Client: The site offers a helix mixing small nonpolar and charged side chains, beside a proline-rich loop. How should a nanobody meet both? The target is a pyridoxamine 5'-phosphate oxidase family protein from Streptomyces canus.

Target: MSRATVQLPAATRAFLARPHTAAFTTLRPDGTPHVTPVRFTFDAATGLVRVTTRAGTRKARNVLAGGPAARTALCQADGFRWVTLEGRAAVTDDPVRLAEAVRRYTDRYRAQPPAPLDLVVIEIAVDRVLSLNLR

Starting nanobody: QVKLQESGGGLVQPGGSLRLSCASSVPLFSINVVGWYRQAPGKQRELVAGISRIGSINYADSVKGRFTISRDDAKNTVFLQMNSLTTEDTAVYYCNAFTRRRGRNDLYWGQGTQVTVSS

Predicted structure:
Amino acid sequence: MSRATVQLPAATRAFLARPHTAAFTTLRPDGTPHVTPVRFTFDAATGLVRVTTRAGTRKARNVLAGGPAARTALCQADGFRWVTLEGRAAVTDDPVRLAEAVRRYTDRYRAQPPAPLDLVVIEIAVDRVLSLNLR
Amino acid sequence: QVKLQESGGGLVQPGGSLRLSCASSVPLFSINVVGWYRQAPGKQRELVAGISRIGSINYADSVKGRFTISRDDAKNTVFLQMNSLTTEDTAVYYCNAFTRRRGRNDLYWGQGTQVTVSS
């Protein structure tokens, strides 16, 4: 069975390729939003967004508390140009997936992420893309 | 300071098999994850398979069931057995070592070995 991939217009891919922070929204257990800037990577071939963080952060705890239905949104904005990536999220500390997240972060930002021993990855399976003013 | 040397690449017909080796300059128990990546012309480098020090394994969906990653700690070598190869597997294959310490992660790359699947 073939796996669906996220197909993005060229302008959208070019905008996302520029290293930038994004506003990352998760929902607290009471349904209220938590929003903070993050660095992230996006793999258009698999439709996966990765955010590295510490296990105890609010964003990680919000994703864990939401279980398999945890929806998140991530918006990269630069002036009036923006792309929002929405999808279901999960948290992992799997060593192989951690290594891949660090590799992608390093490629995008030309620096390694902070390296605490409790580093985890929030993985977001993107199923909706919104954008404006890209070209 | 981890040095990696890939070998075992070459030309093979569709349906054939190859075994790639990644020899490490340091004991494998000092490396948190060894991964095989590949890069086809015009494409981004992608994870093919990874194996951690504690034995957890991950495969890309496109190779699951056809490729097997394994390690031999006595030889400081990680292997990628590639079966049922198709032309879509044609790429340069790179070995990667990921190490973790307090305050520092490091990534080390090999030089790569070419795999070409062609009739």

Consultant: Every structure and binding effect here is computed, not measured. Numbering runs sequentially along each chain, without an antibody scheme, and mutations are always in the binder.

Client: Leu107 in CDR3 rests on the target's Val102 and Arg103. Does Leu107→Phe bind more tightly?

Consultant: Yes, it is predicted to, and it becomes the working design. The ring meets the same partners, probably covering them more fully. Binder Arg100 also gains contact with target Leu98, and binder Asn105 with target Val102.

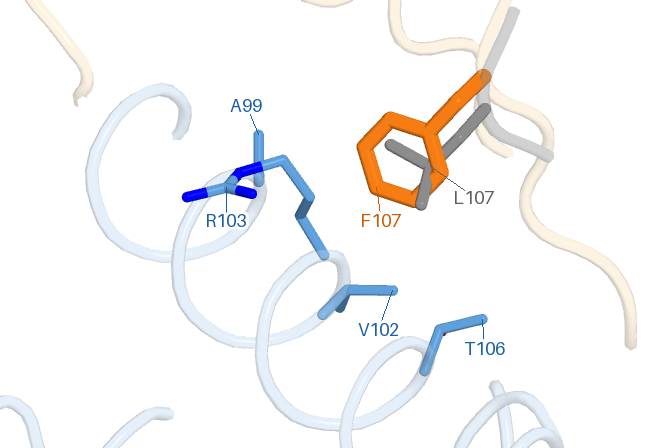
Leu107→Phe near target Ala99, Val102, Arg103 and Thr106, with the old side chain gray, the new orange and the target blue. Throughout, dashed lines are the polar contacts of just the one model drawn; the text goes by what most predictions agree on, which may be fewer bonds.

Client: Arg53 in CDR2 has no lasting target contact. Does Arg53→Asn retain, exceed or fall short of the working design's binding?

Consultant: It exceeds it in the predictions and is kept. Asn53 makes no lasting contact either, but neighboring Ile54 now meets target Pro95, suggesting an indirect effect.

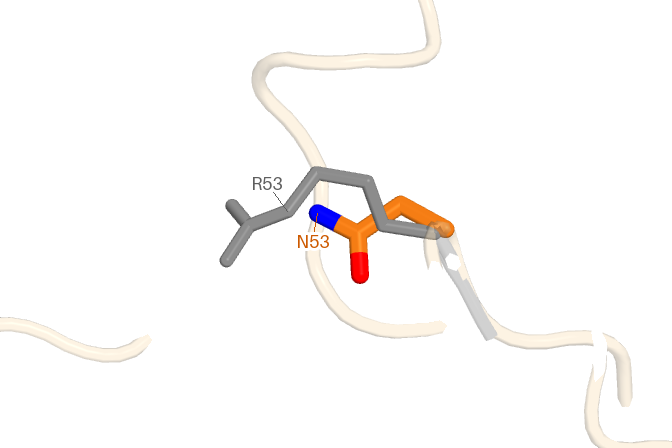
Arg53→Asn, with no target residue close enough to draw.

Client: Ser52 and Ile54 both lean on target Pro95. Which binds more tightly, Ser52→Leu/Ile54→Val or the working design?

Consultant: The working design, by a wide predicted margin. Leu52 still meets Pro95, but Val54 does not, and binder Val33, Tyr37 and Leu47 each lose a helix contact. Crowding at 52, shorter reach at 54, or both could be responsible.

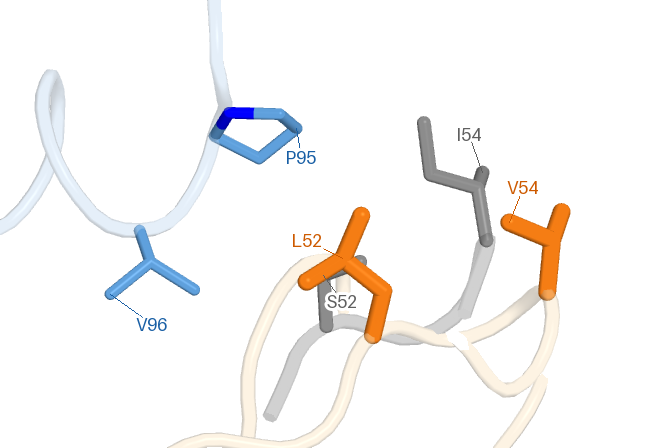
Ser52→Leu/Ile54→Val beside target Pro95 and Val96.

Client: Does Ser52→Asn alone, at that Pro95 contact, bring about stronger binding?

Consultant: No, predicted binding weakens. Asn52 keeps the contact, but binder Ile54 loses its own, and hydrogen bonds from binder Ser56 to target Asp94 and binder Tyr37 to target Arg103 disappear. Both larger replacements disturb other contacts, suggesting limited room.

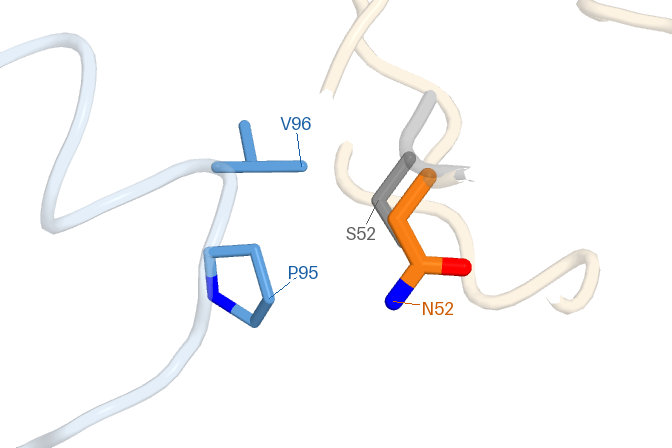
Ser52→Asn beside target Pro95 and Val96.

Client: Asn58 in CDR2 touches target Val96, while Arg100 in CDR3 touches target Leu98 and hydrogen-bonds to the Pro116 backbone. How would Asn58→Glu/Arg100→Leu change the interaction?

Consultant: It is expected to weaken it greatly. The binder shifts, and Leu100, unable to donate a side-chain hydrogen bond, only grazes target Ala115 and Leu119. Glu58 meets target Val96 and Arg97 but lies near the like-charged Asp94. This mutant cannot separate the two effects.

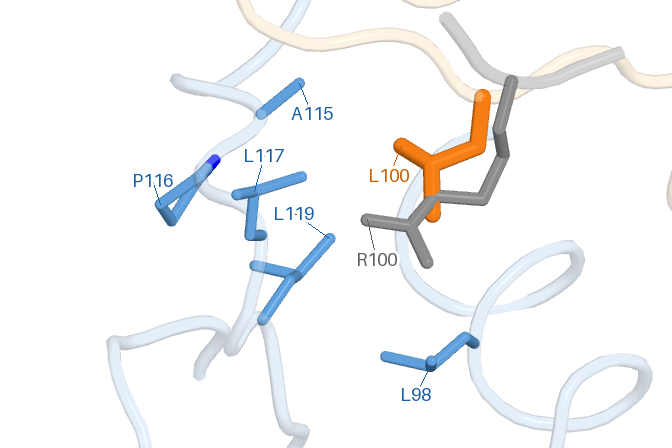
Arg100→Leu near target Leu98, Ala115, Pro116, Leu117 and Leu119.

Client: What would you anticipate from Arg100→Gly alone, at those Leu98 and Pro116 contacts?

Consultant: A steep predicted decline, with no reliable binding pose. Arginine's long, positive side chain plausibly anchors CDR3 against the loop's carbonyls, and glycine may also loosen CDR3.

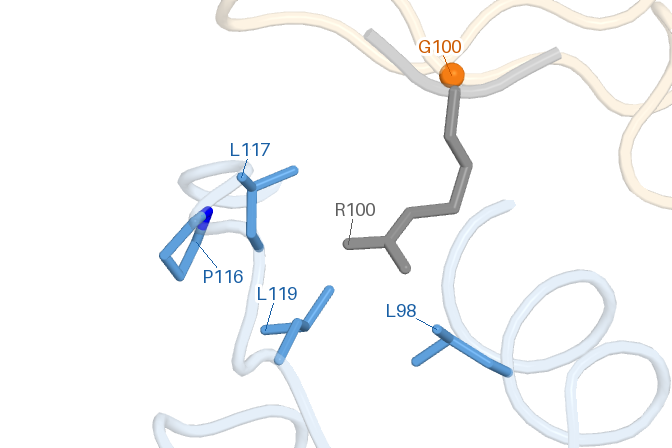
Arg100→Gly laid onto the earlier design's pose, near target Leu98, Pro116, Leu117 and Leu119.

Client: Arg104 in CDR3 only brushes target Gln112 and Ala115. Does Arg104→Ser bind more tightly?

Consultant: No, modelled binding is weaker. Serine brushes the same residues, so the contacts don't explain the loss.

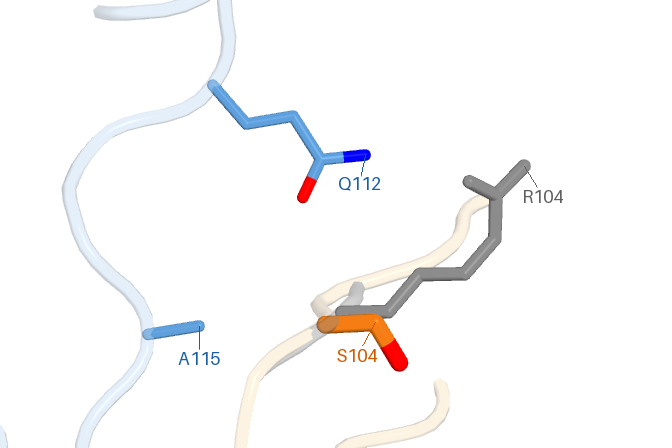
Arg104→Ser near target Gln112 and Ala115.

Client: Asn58 touches target Val96, and Asn105 in CDR3 touches target Val102, with a backbone hydrogen bond to Gln112. Does Asn58→Glu/Asn105→Phe retain, exceed or fall short of the working design?

Consultant: It exceeds it in predicted binding, and both mutations carry forward. Phe105 keeps the backbone bond and nestles among target Val102, Gln112, Ala115 and Leu119, while Glu58 forms a salt bridge with target Arg97 despite nearby Asp94. Nonpolar burial, charge pairing or both may outweigh the loss of binder Gly103's backbone bond to Ala115 and binder Arg100's contact with Leu98.

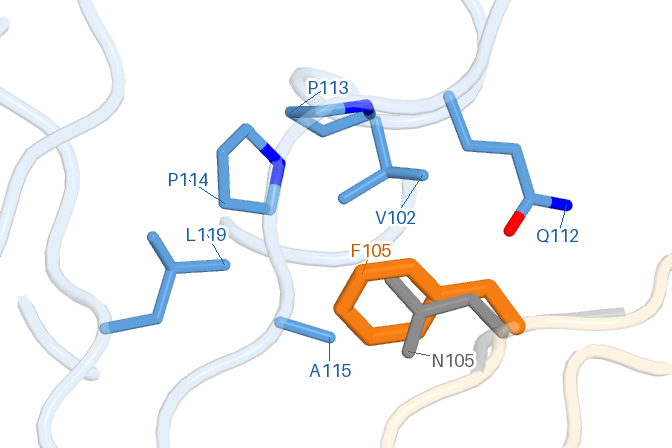
Asn105→Phe among target Val102, Gln112, Pro113, Pro114, Ala115 and Leu119.

Client: Gly103 now just skims target Ala115, while Phe105 occupies that niche. Which binds more tightly, Gly103→Met/Phe105→Arg or the working design?

Consultant: The working design, by prediction. Met103 rests on Ala115 and Arg105 hydrogen-bonds to the target's Pro113 backbone, but Arg105 misses Leu119, and binder Phe98 loses target Val102. Charge may suit this niche poorly, though losing glycine's flexibility could also matter.

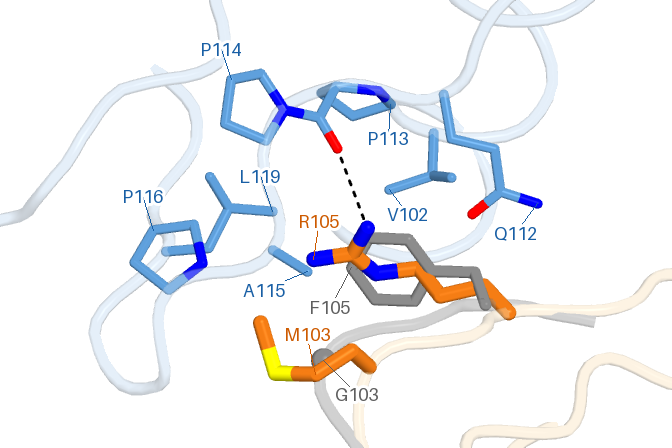
Gly103→Met/Phe105→Arg near target Val102, Gln112, Ala115 and Leu119.

Client: Ser56 in CDR2 hydrogen-bonds to target Asp94. Does Ser56→Ile bring about stronger binding?

Consultant: No, computed binding roughly matches the working design, which stays. Isoleucine gives up the bond and leans on target Pro95, perhaps an even trade.

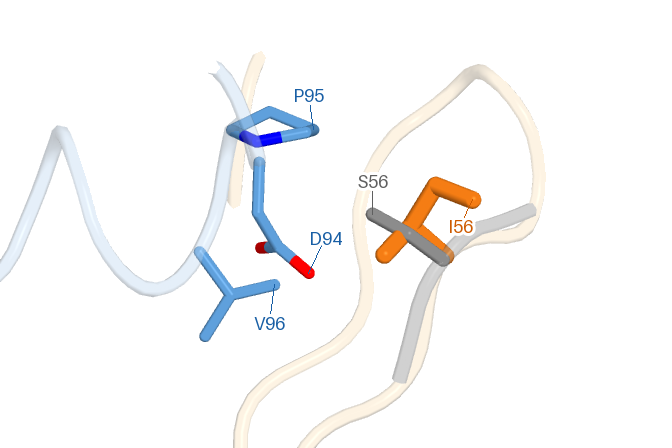
Ser56→Ile near target Asp94, Pro95 and Val96.

Client: Gly50 in CDR2 grazes target Val96, and Arg100 now hydrogen-bonds to the target backbone at Ala115 and Pro116. How would Gly50→Thr/Arg100→Lys change the interaction?

Consultant: It is predicted to weaken it. Thr50 gains no real contact, Lys100 lacks the backbone bonds, and binder Glu58 loses its salt bridge to target Arg97. Either mutation could contribute.

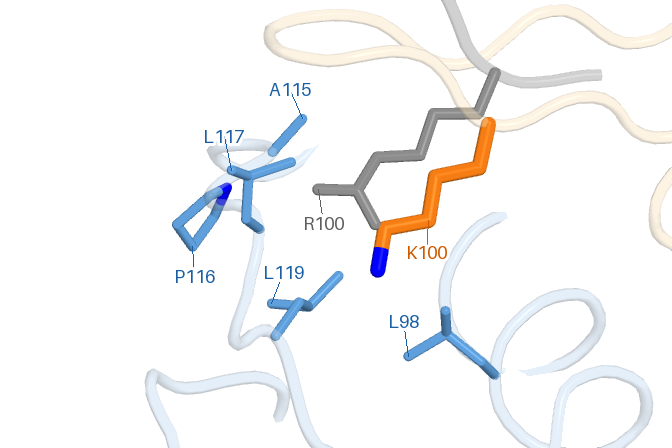
Arg100→Lys near target Leu98, Ala115, Pro116, Leu117 and Leu119.

Client: Ser56 still bonds to target Asp94. What would you anticipate from Ser56→Lys?

Consultant: Essentially no predicted change, and serine stays. Lysine lies against target Pro95 without pairing with Asp94. As with isoleucine, the hydrogen bond seems replaceable.

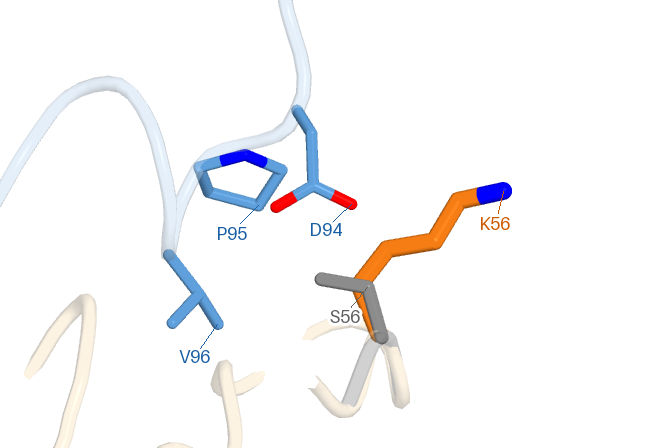
Ser56→Lys near target Asp94, Pro95 and Val96.

Client: Gly50 skims target Val96, and Phe107 covers target Val102 and Arg103. Does Gly50→Met/Phe107→Arg bind more tightly?

Consultant: No, predicted binding is far weaker. Met50 presses on Val96, Arg107 keeps only Arg103, and the binder shifts, its framework Tyr37 and Leu47 losing target Glu100. Bulk at 50 or adjacent positive charges could each dislodge it.

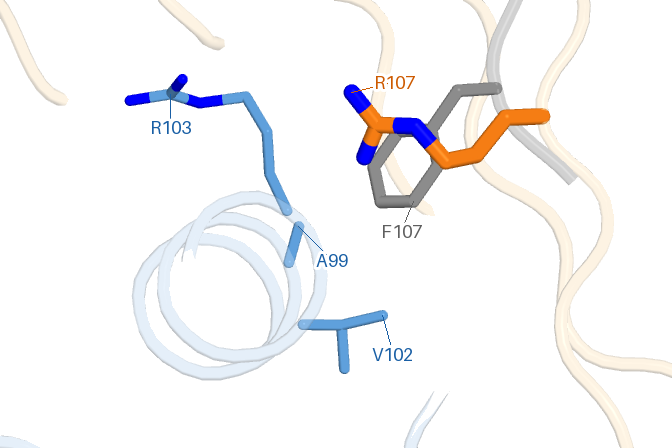
Phe107→Arg near target Ala99, Val102 and Arg103.

Client: Val33 in CDR1 sits against target Pro95, Val96 and Ala99. Does Val33→Trp retain, exceed or fall short of the working design?

Consultant: It falls far short in the predictions, finding no dependable pose. Valine already fits closely against the helix, so an indole probably has no room.

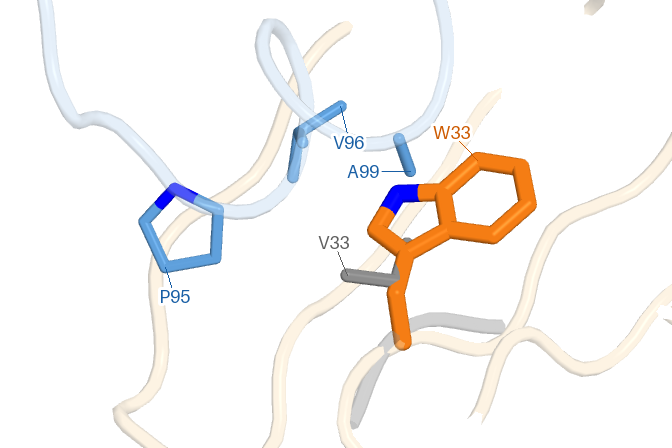
Val33→Trp near target Pro95, Val96 and Ala99.

Client: Back to Phe107, on target Val102 and Arg103. Which binds more tightly, Phe107→Met or the working design?

Consultant: Neither; they look equivalent computationally, and phenylalanine stays. Methionine keeps only Arg103, so a long, uncharged side chain may suffice without a ring.

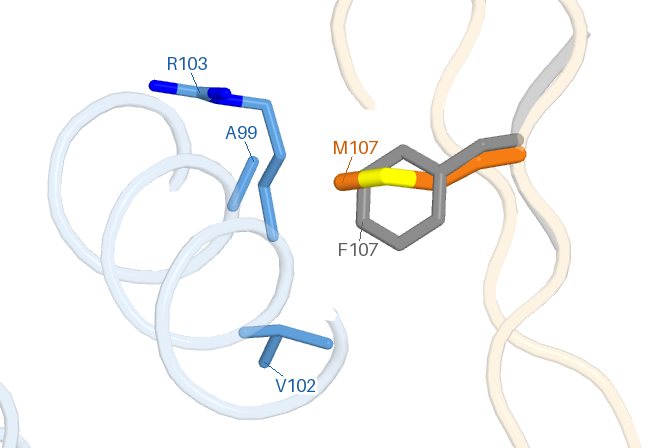
Phe107→Met near target Ala99, Val102 and Arg103.

Client: Ser56 bonds to target Asp94, and Arg100 to the target's Ala115 and Pro116 backbone. Does Ser56→Gly/Arg100→Gly bring about stronger binding?

Consultant: No, modelled binding weakens. Gly56 merely brushes target Val96, and Gly100 holds no lasting contact. The earlier single mutant points toward position 100, although the drop here is smaller.

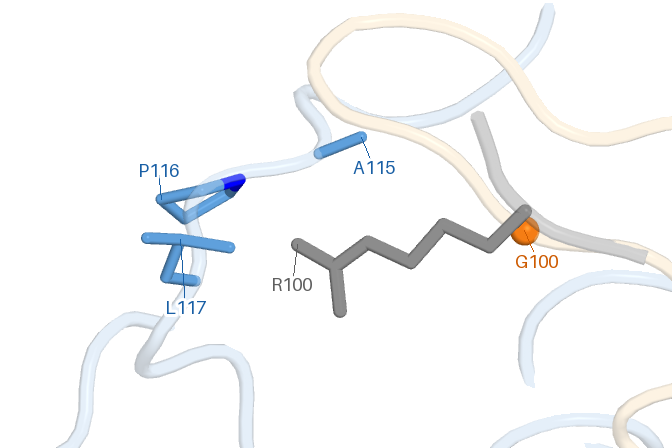
Arg100→Gly near target Ala115, Pro116 and Leu117.

Client: Ile51 in CDR2 grazes target Val96, and Arg100 holds those backbone bonds. How would Ile51→Thr/Arg100→Lys change the interaction?

Consultant: It likely wouldn't, by prediction, and the working design stays. Thr51 still grazes Val96, while Lys100 lightly touches the target's loop without the bonds. Length and positive charge may therefore suffice at 100, casting suspicion on Thr50 in the earlier lysine mutant.

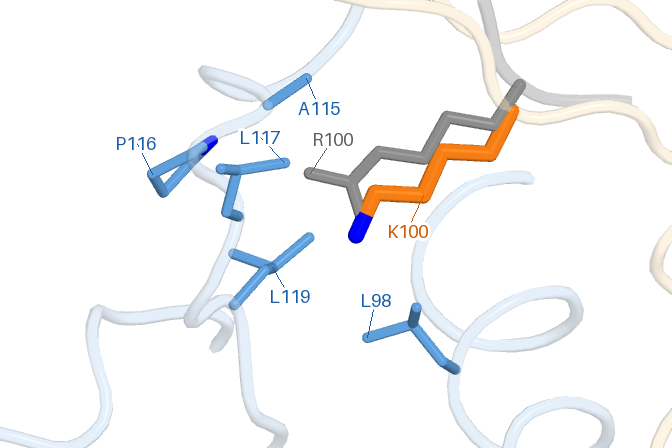
Arg100→Lys beside target Leu98, Ala115, Pro116, Leu117 and Leu119.

Client: Which design is best overall?

Consultant: Arg53→Asn/Asn58→Glu/Asn105→Phe/Leu107→Phe, predicted to bind far better than the start, with a confidently modelled interface.

Its sequence: QVKLQESGGGLVQPGGSLRLSCASSVPLFSINVVGWYRQAPGKQRELVAGISNIGSIEYADSVKGRFTISRDDAKNTVFLQMNSLTTEDTAVYYCNAFTRRRGRFDFYWGQGTQVTVSS

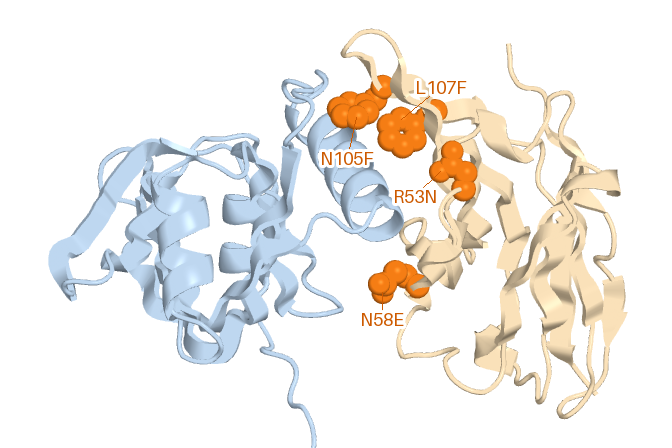
The final complex, target pale blue and binder pale orange, with side chains that differ from the start as orange spheres.

Client: So what does this target want from a binder?

Consultant: The predictions favor compact binder residues facing the target's Pro95 and Val96: Val33, Ser52 and probably Gly50. Further along the helix, they favor phenylalanine or methionine at binder 107, alongside the unvaried Tyr37, Leu47, Phe98 and Trp109. Toward the target's loop, they favor a long, positive side chain at binder 100. Phe105 in the nonpolar niche and Glu58 opposite target Arg97 are favored as a pair. Binder Asn53 and Arg104 are preferred despite little direct contact, while 56 tolerates variety. The predictions argue against bulk at binder 33 and 52, against stripping the side chain from 100 and, less certainly, against enlarging 50 or putting positive charge at 105 or 107.